An arginine on an exposed helix is the landmark of this site, with small and hydrophobic residues beside it and a loop carrying more arginines nearby. The target is a putative stress-induced transcription regulator from Klugiella xanthotipulae, or possibly one domain of it. All structures here were modelled, and the effects on binding were computed from them rather than measured.

Target sequence: MRELAEMAWIGKDDVFDLSNTVTLGGSPDGSGDIDFFTDVGLTATWRIRTQARDLATLRLDTLIALRSLVRAALDAADREIRLPKPVRESLNNLSVGAPVVLTLDAHGHLVTTDTAADAQGRIARKVLQLFVQSQASVVVRRCLAPSCGMFFQPRRTDQAWCTTRCGTRARAARYREARAATT

Starting binder: MSQKDMKALFKEMAEEFRKEMKKKSPKLRKEFAELEKEAEKLLKEEDFDIDAVIEILKKMLEVVKKPNQ

This is the structural model for those sequences.
């Protein structure tokens, strides 16, 4: 189980900071899952740790709704399925609020500049970009280790767990299942 | 982080904390109010220390987390 008081996975990427605010409880029916946004302490810790200050200042109901869209898109990317139409339309509508300017630098590289202070639009745009990238390569996975459930960007195409500790926990659980099945 | 961002963060977090503090004892509410007053005084300064406000927010959270006695 991740140490919730530390939230060590928060503060590195605004899309994943938002999506990774729910942990699995280990039951298939979702019992024991922990949603940070149902607890004032976990919410406050998250607001302090996330680097995207415009995201951290959003109202809680806005954060919950945005998270739902983000997690649905990351789930679709992980499962290699199309975005559900309502998710695609909602993300498209939000992204209008955060247009970018394209310029060419002196070295011939395309530079995108975010011109809007609209956290919802920026997150929507980033999630759409990540989803498109996922069609060409493995760029998002969901860690299904007990007490995890986080989305992550694998460093290798065969990385199944977001951390070594998650992999250890998952292997221990499979060992116990295999013993129970043979005894 | 800008001072404008810190003021917005404080406003949102303090509002959430106050909702929880309504359920707490008078002693805890007084402790919280003193911290909130300290933060608000600091936020009025034109060039306030962002890290100092974050530390006060952490102390306020500690009060919010105390069990209702």
């Amino acid at each position: 189980m991740r140490e919730l008081a530390e939230m060590a996975w928060i503060g590195k990427d605004d899309v994943f900071d938002l999506s990774n605010t729910v942990t699995l409880g280990g039951s298939p029916d979702g019992s024991g899952d922990i949603d940070f946004f149902t607890d004032v302490g976990l919410t406050a810790t998250w607001r302090i740790r996330t680097q995207a200050r415009d995201l951290a200042t959003l109202r809680l109901d806005t954060l919950i709704a945005l998270r739902s869209l983000v997690r649905a898109a990351l789930d679709a990317a992980d499962r290699e399925i199309r975005l559900p139409k309502p998710v695609r339309e909602s993300l498209n509508n939000l992204s209008v609020g955060a247009p970018v300017v394209l310029t060419l630098d002196a070295h011939g590289h395309l530079v995108t500049t975010d011109t809007a202070a609209d956290a919802q639009g920026r997150i929507a745009r980033k999630v759409l970009q990540l989803f498109v990238q996922s069609q060409a390569s493995v760029v998002v996975r969901r860690c299904l280790a007990p007490s995890c459930g986080m989305f992550f960007q694998p460093r290798r195409t065969d990385q199944a767990w977001c951390t070594t500790r998650c992999g250890t926990r998952a292997r221990a659980a499979r060992y116990r299942e295999a013993r129970a099945a043979t005894t | 982080m800008s001072q404008k961002d810190m003021k917005a963060l404080f406003k949102e977090m303090a509002e959430e904390f106050r909702k929880e503090m309504k359920k707490k004892s008078p002693k805890l509410r007084k402790e919280f109010a003193e911290l909130e007053k300290e933060a608000e005084k600091l936020l009025k300064e034109e060039d306030f220390d962002i890290d100092a406000v974050i530390e006060i927010l952490k102390k306020m959270l500690e009060v919010v987390k105390k069990p209702n006695q």

That arginine is the target's R47. The binder's first helix lay across it, with E12 and E16 forming salt bridges and L9 and M13 resting against it. M13 also reached the target's A44 and I48, while the binder's F17 covered V40 and A44. Mutations below are always in the binder, and each round was compared with the baseline, the best design up to then.

Round 1 tried L61->H, which gave a far poorer predicted binder. L61, on the third helix, had rested against the target's A44, and the variant could not be placed reliably. A polar ring probably suits that nonpolar spot badly.

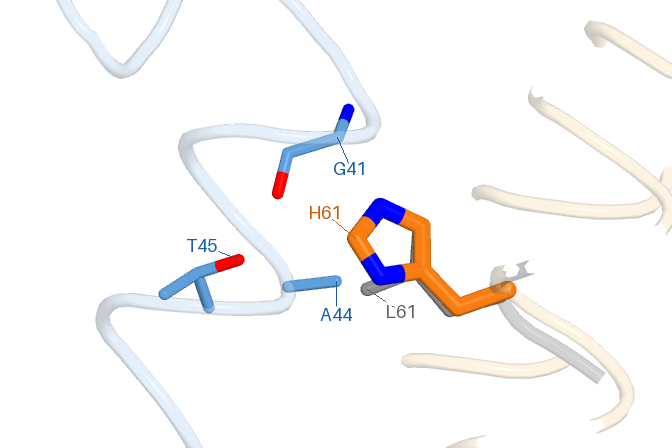
L61->H near the target's G41, A44 and T45, with the old side chain gray, the new one orange and target residues blue. The close-ups each come from a single predicted structure, whose polar contacts are dashed; the description keeps to bonds found in a majority of the models.

Round 2 combined E12->Q, M13->A and E20->Y, and ranked lower. Q12 stayed against the target's R47 without the salt bridge, and Y20 met V40 as E20 had. A13 lost methionine's hold on A44, R47 and I48, and the binder's L9 and L61 shifted contacts. The missing methionine is a plausible cause, though it was not isolated.

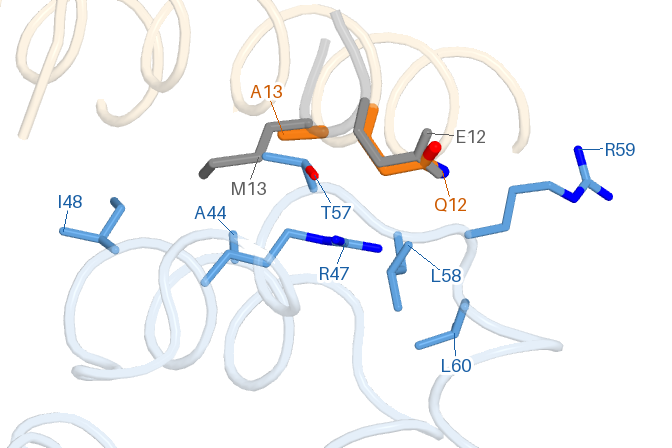
E12->Q and M13->A with target residues including A44, R47 and I48.

In round 3, A8->L, E20->D and S25->P left the ranking about level. L8 and D20 kept their predecessors' partners, the target's T57 and V40, and loop position 25 stayed off the interface.

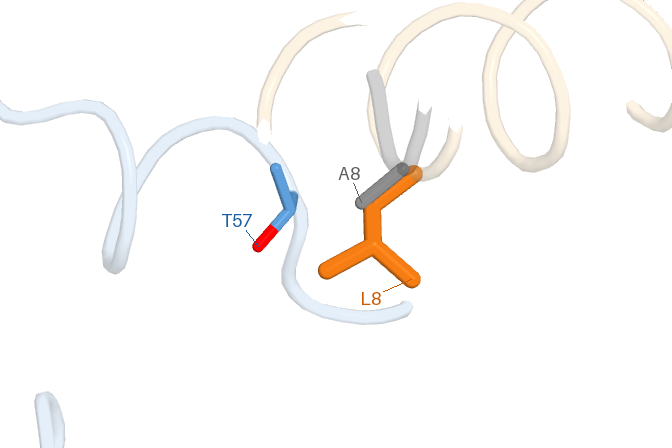
A8->L beside the target's T57.

E20->M alone, in round 4, ranked far lower. Both side chains lay against the target's V40, so the contacts don't explain the drop. A hydrophobic neighbour evidently doesn't guarantee that a greasier residue will help.

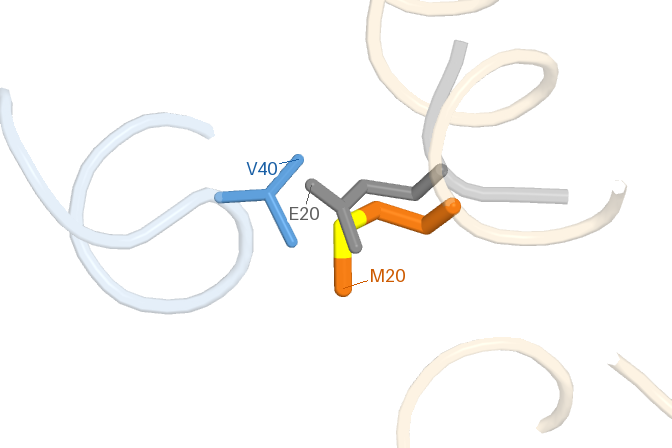
E20->M beside the target's V40.

Round 5 made M13->D, a much poorer predicted binder. No dependable binding arrangement emerged. Methionine had spanned the target's A44, R47 and I48, and aspartate probably left that surface uncovered while putting a charge among nonpolar groups.

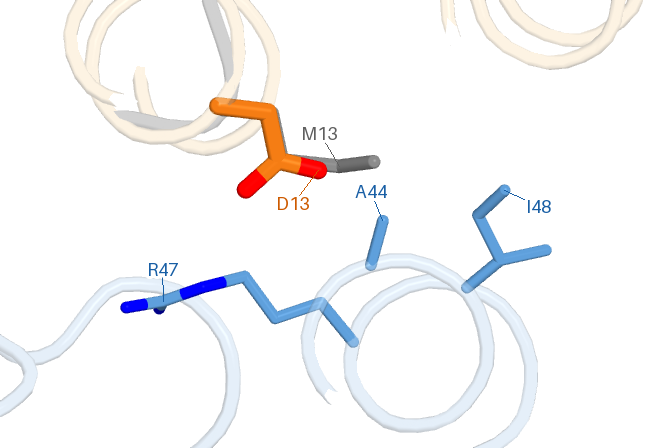
M13->D laid onto the earlier design's pose, with the target's A44, R47 and I48.

With V64->S in round 6, the design ranked lower. Both residues only grazed the target's V40, so the contacts say little. Serine may have weakened the third helix or the interface's nonpolar rim.

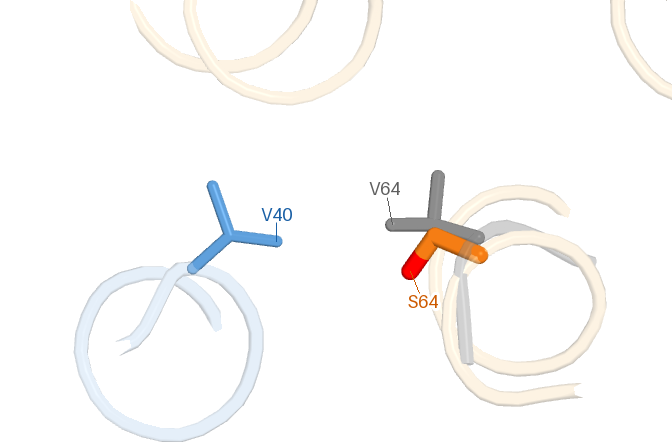
V64->S near the target's V40.

Round 7 brought A8->E, E12->Q and E38->Q, making a better predicted binder and a new baseline. E8 stayed against the target's T57, Q12 kept touching R47 but gave up the salt bridge and its R59 contact, and Q38, on the second helix, made no lasting target contact. No single mutation can take the credit, but the salt bridge from position 12 was dispensable in this combination.

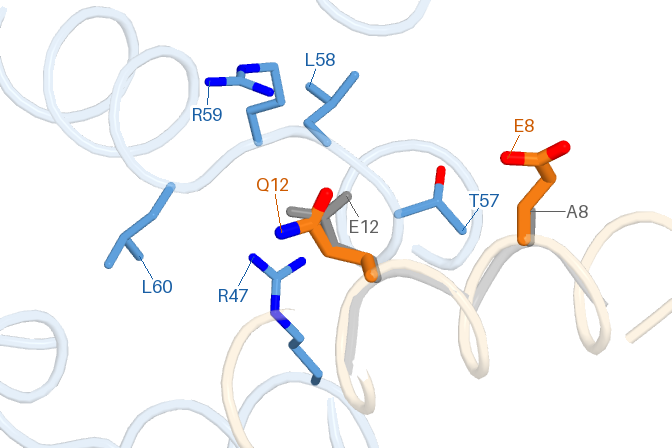
E12->Q and A8->E with the target's R47, T57, L58, R59 and L60.

K59->Q in round 8 hardly moved the ranking. Neither side chain engaged the target from this third-helix position.

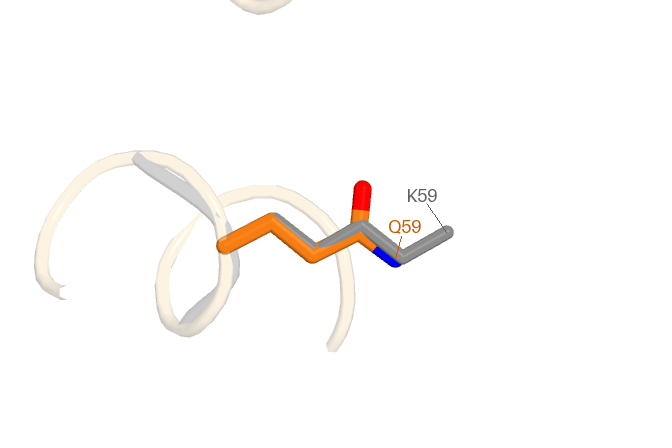
K59->Q, with no target residue close enough to draw.

Round 9, D5->Q, ranked higher and was carried forward. Near the start of the first helix, D5 had only brushed the target's T57, whereas Q5 lightly reached R53 and D54 too. The binder's V64 also settled against V40. Removing a negative charge near the target's D54 may have helped, as may glutamine's greater liking for helices.

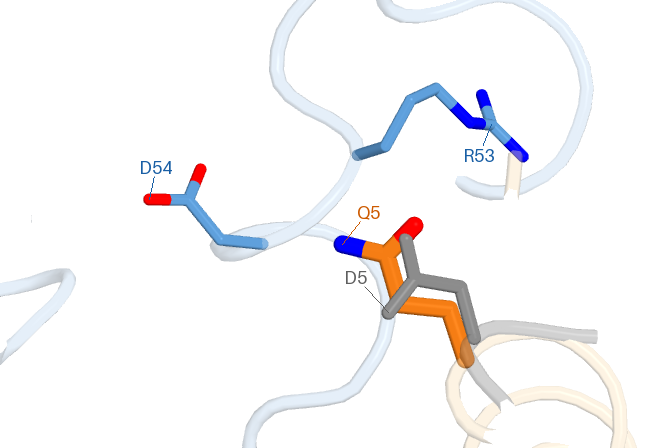
D5->Q near the target's R53 and D54.

M13->L, E16->R and L61->Y came together in round 10 and produced a far poorer predicted binder. The variant had no trustworthy placement. Position 16 had formed a salt bridge with the target's R47, so an arginine there would be expected to repel it. Positions 13 and 61, both against A44, also changed shape, and the blame cannot be divided.

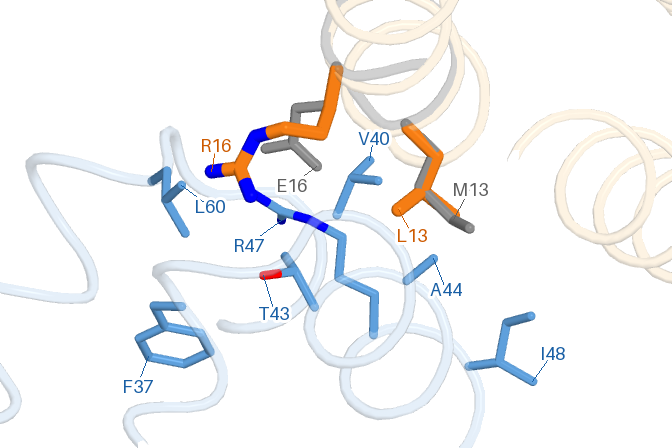
E16->R and M13->L laid onto the earlier design's pose, with target residues including A44, R47 and I48.

Round 11 tested K58->R, and the ranking held roughly steady. Both long, basic side chains lay against the target's I48, presumably using their carbon stems.

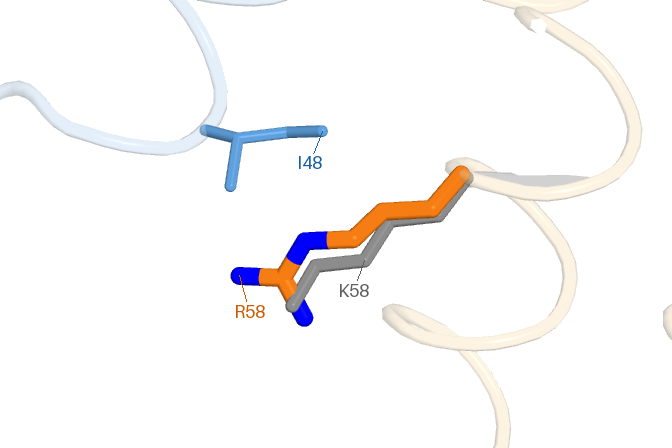
K58->R beside the target's I48.

For M1->Q in round 12, predicted binding was essentially unchanged. The first residue let go of the target's R53, but the binder's Q5 and M6 moved against it, perhaps compensating.

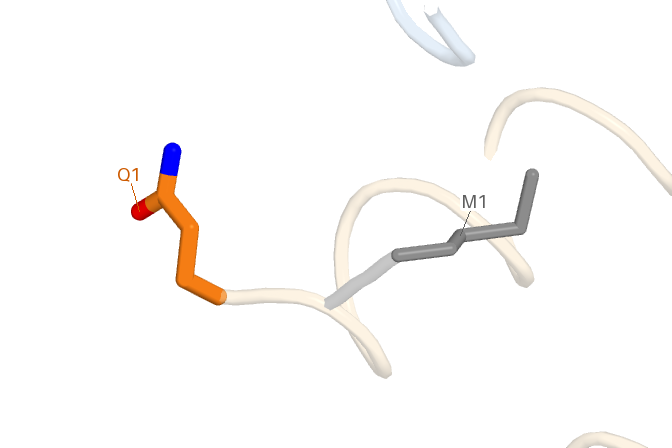
M1->Q with the old binder laid onto the new pose and no target residue close enough to draw.

Q12->D, in round 13, ranked far below the baseline. Q12 had lain against the target's R47 and L58, while D12 merely skimmed T57. Charge alone is an unlikely explanation, since glutamate had paired with R47 from here. More likely, the short side chain left its charge without a partner.

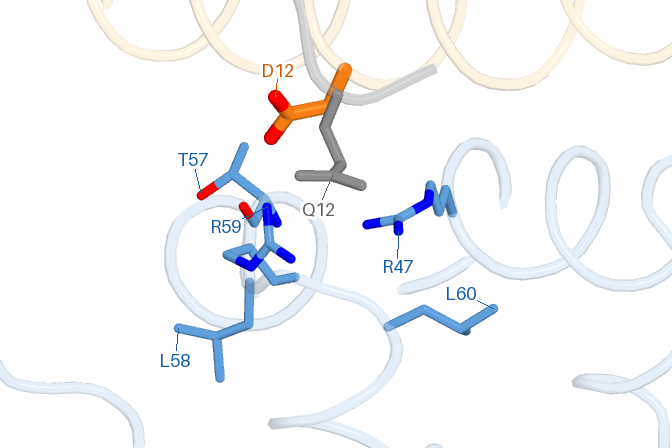
Q12->D with the target's R47, T57, L58, R59 and L60.

Round 14's D47->N ranked about the same. This binder loop position stayed clear of the target with or without its charge.

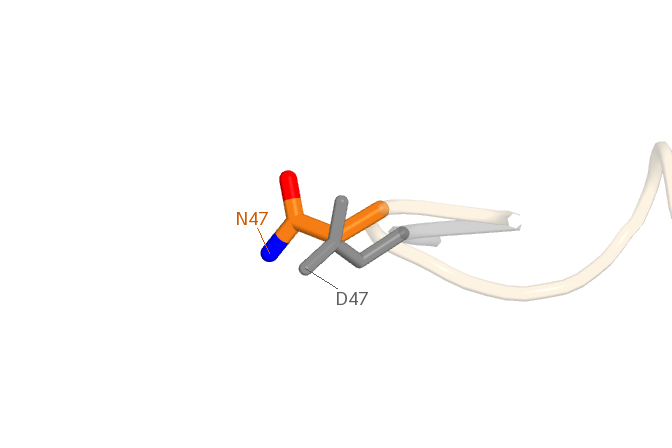
D47->N, with no target residue close enough to draw.

Round 15 joined Q12->N, E20->N and K65->E, for a comparable predicted binder. N12 traded contact with the target's R47 and L58 for a hydrogen bond to the T57 backbone. N20 remained at V40, and E65 came just within reach of G41. Unlike aspartate, asparagine is neutral and can donate a hydrogen bond, which may be why a short residue was tolerated at 12 in this combination.

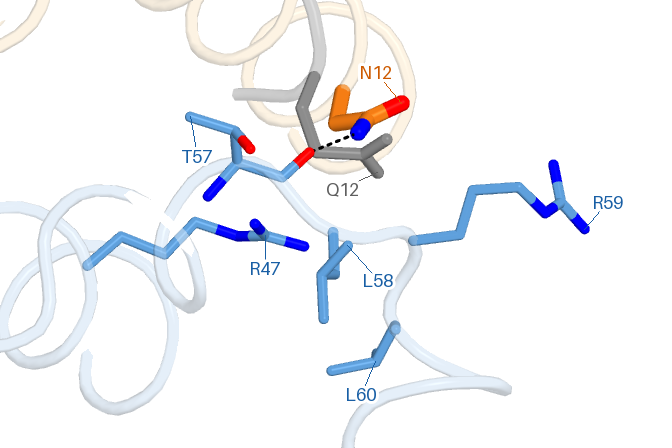
Q12->N with the target's R47, T57, L58, R59 and L60.

In round 16, L43->V made little difference to the ranking. Neither residue reached the target from the second helix.

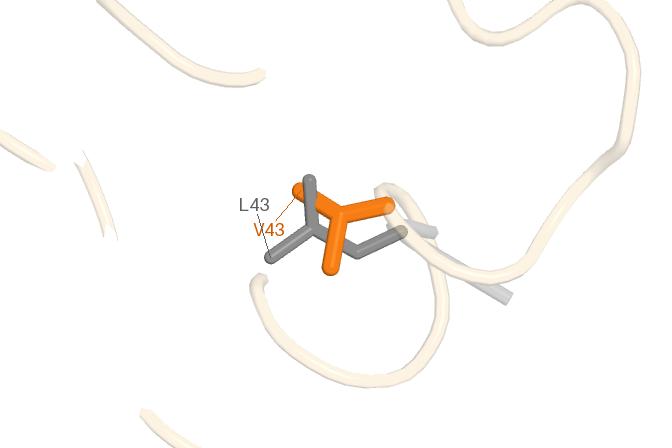
L43->V, with no target residue close enough to draw.

Round 17 introduced Q12->R, E20->R and K58->A, and the result was a poorer predicted binder. R12 spread across the target's R47, T57, L58 and R59 and hydrogen bonded to the T57 backbone, but it brought a positive charge close to R47. R20 stayed at V40, and A58 lost the contact with I48. Repulsion may have outweighed the broader contact, although the other mutations could have contributed.

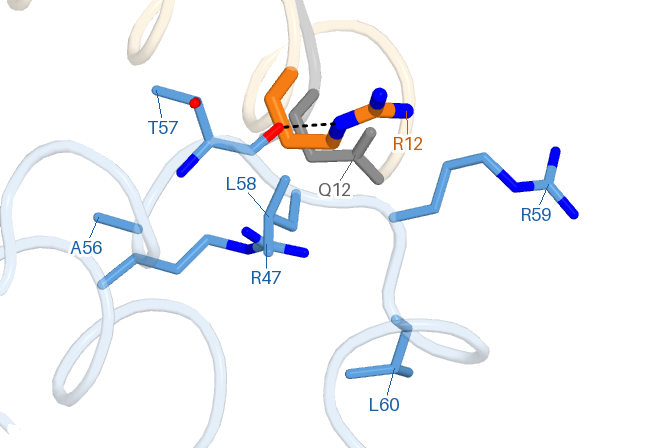
Q12->R with target residues including R47, T57, L58 and R59.

The best design overall was the baseline from round 9, carrying D5->Q, A8->E, E12->Q and E38->Q. It ranked far higher than the start, and its interface was predicted with confidence.

Final binder: MSQKQMKELFKQMAEEFRKEMKKKSPKLRKEFAELEKQAEKLLKEEDFDIDAVIEILKKMLEVVKKPNQ

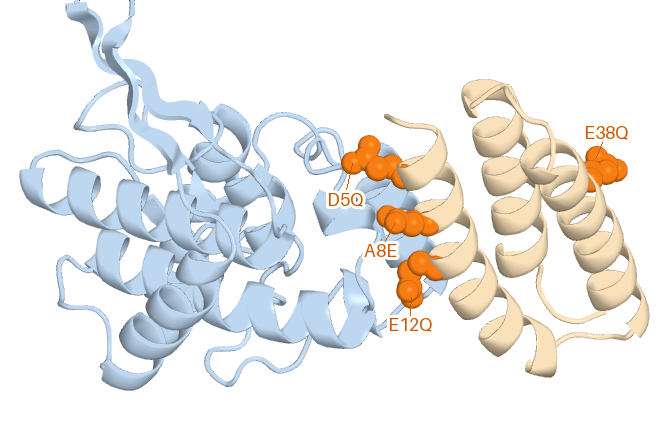
The final complex, with the target pale blue, the binder pale orange and side chains that differ from the start as orange spheres.

The predictions favor a binder that covers the target's V40, A44 and I48 with nonpolar side chains. M13 and L61 look central, and charged or polar replacements there were very costly. F17 shares that surface, though it was never varied. At the rim, valine at 64 was preferred to serine, and either lysine or arginine at 58 could lie against I48.

Around the target's R47, the predictions favor keeping L9 and the E16 salt bridge, with a neutral amide at 12: glutamine in the best design, or possibly asparagine. Aspartate at 12 should be avoided, and arginine at 12 or 16 is suspect, although both were tried only alongside other mutations. Toward the target's R53 and D54, glutamine at 5 was preferred to aspartate, while position 8 accommodated several side chains against T57. Position 20 is best kept acidic or small and polar, and methionine should be avoided there despite the neighbouring V40.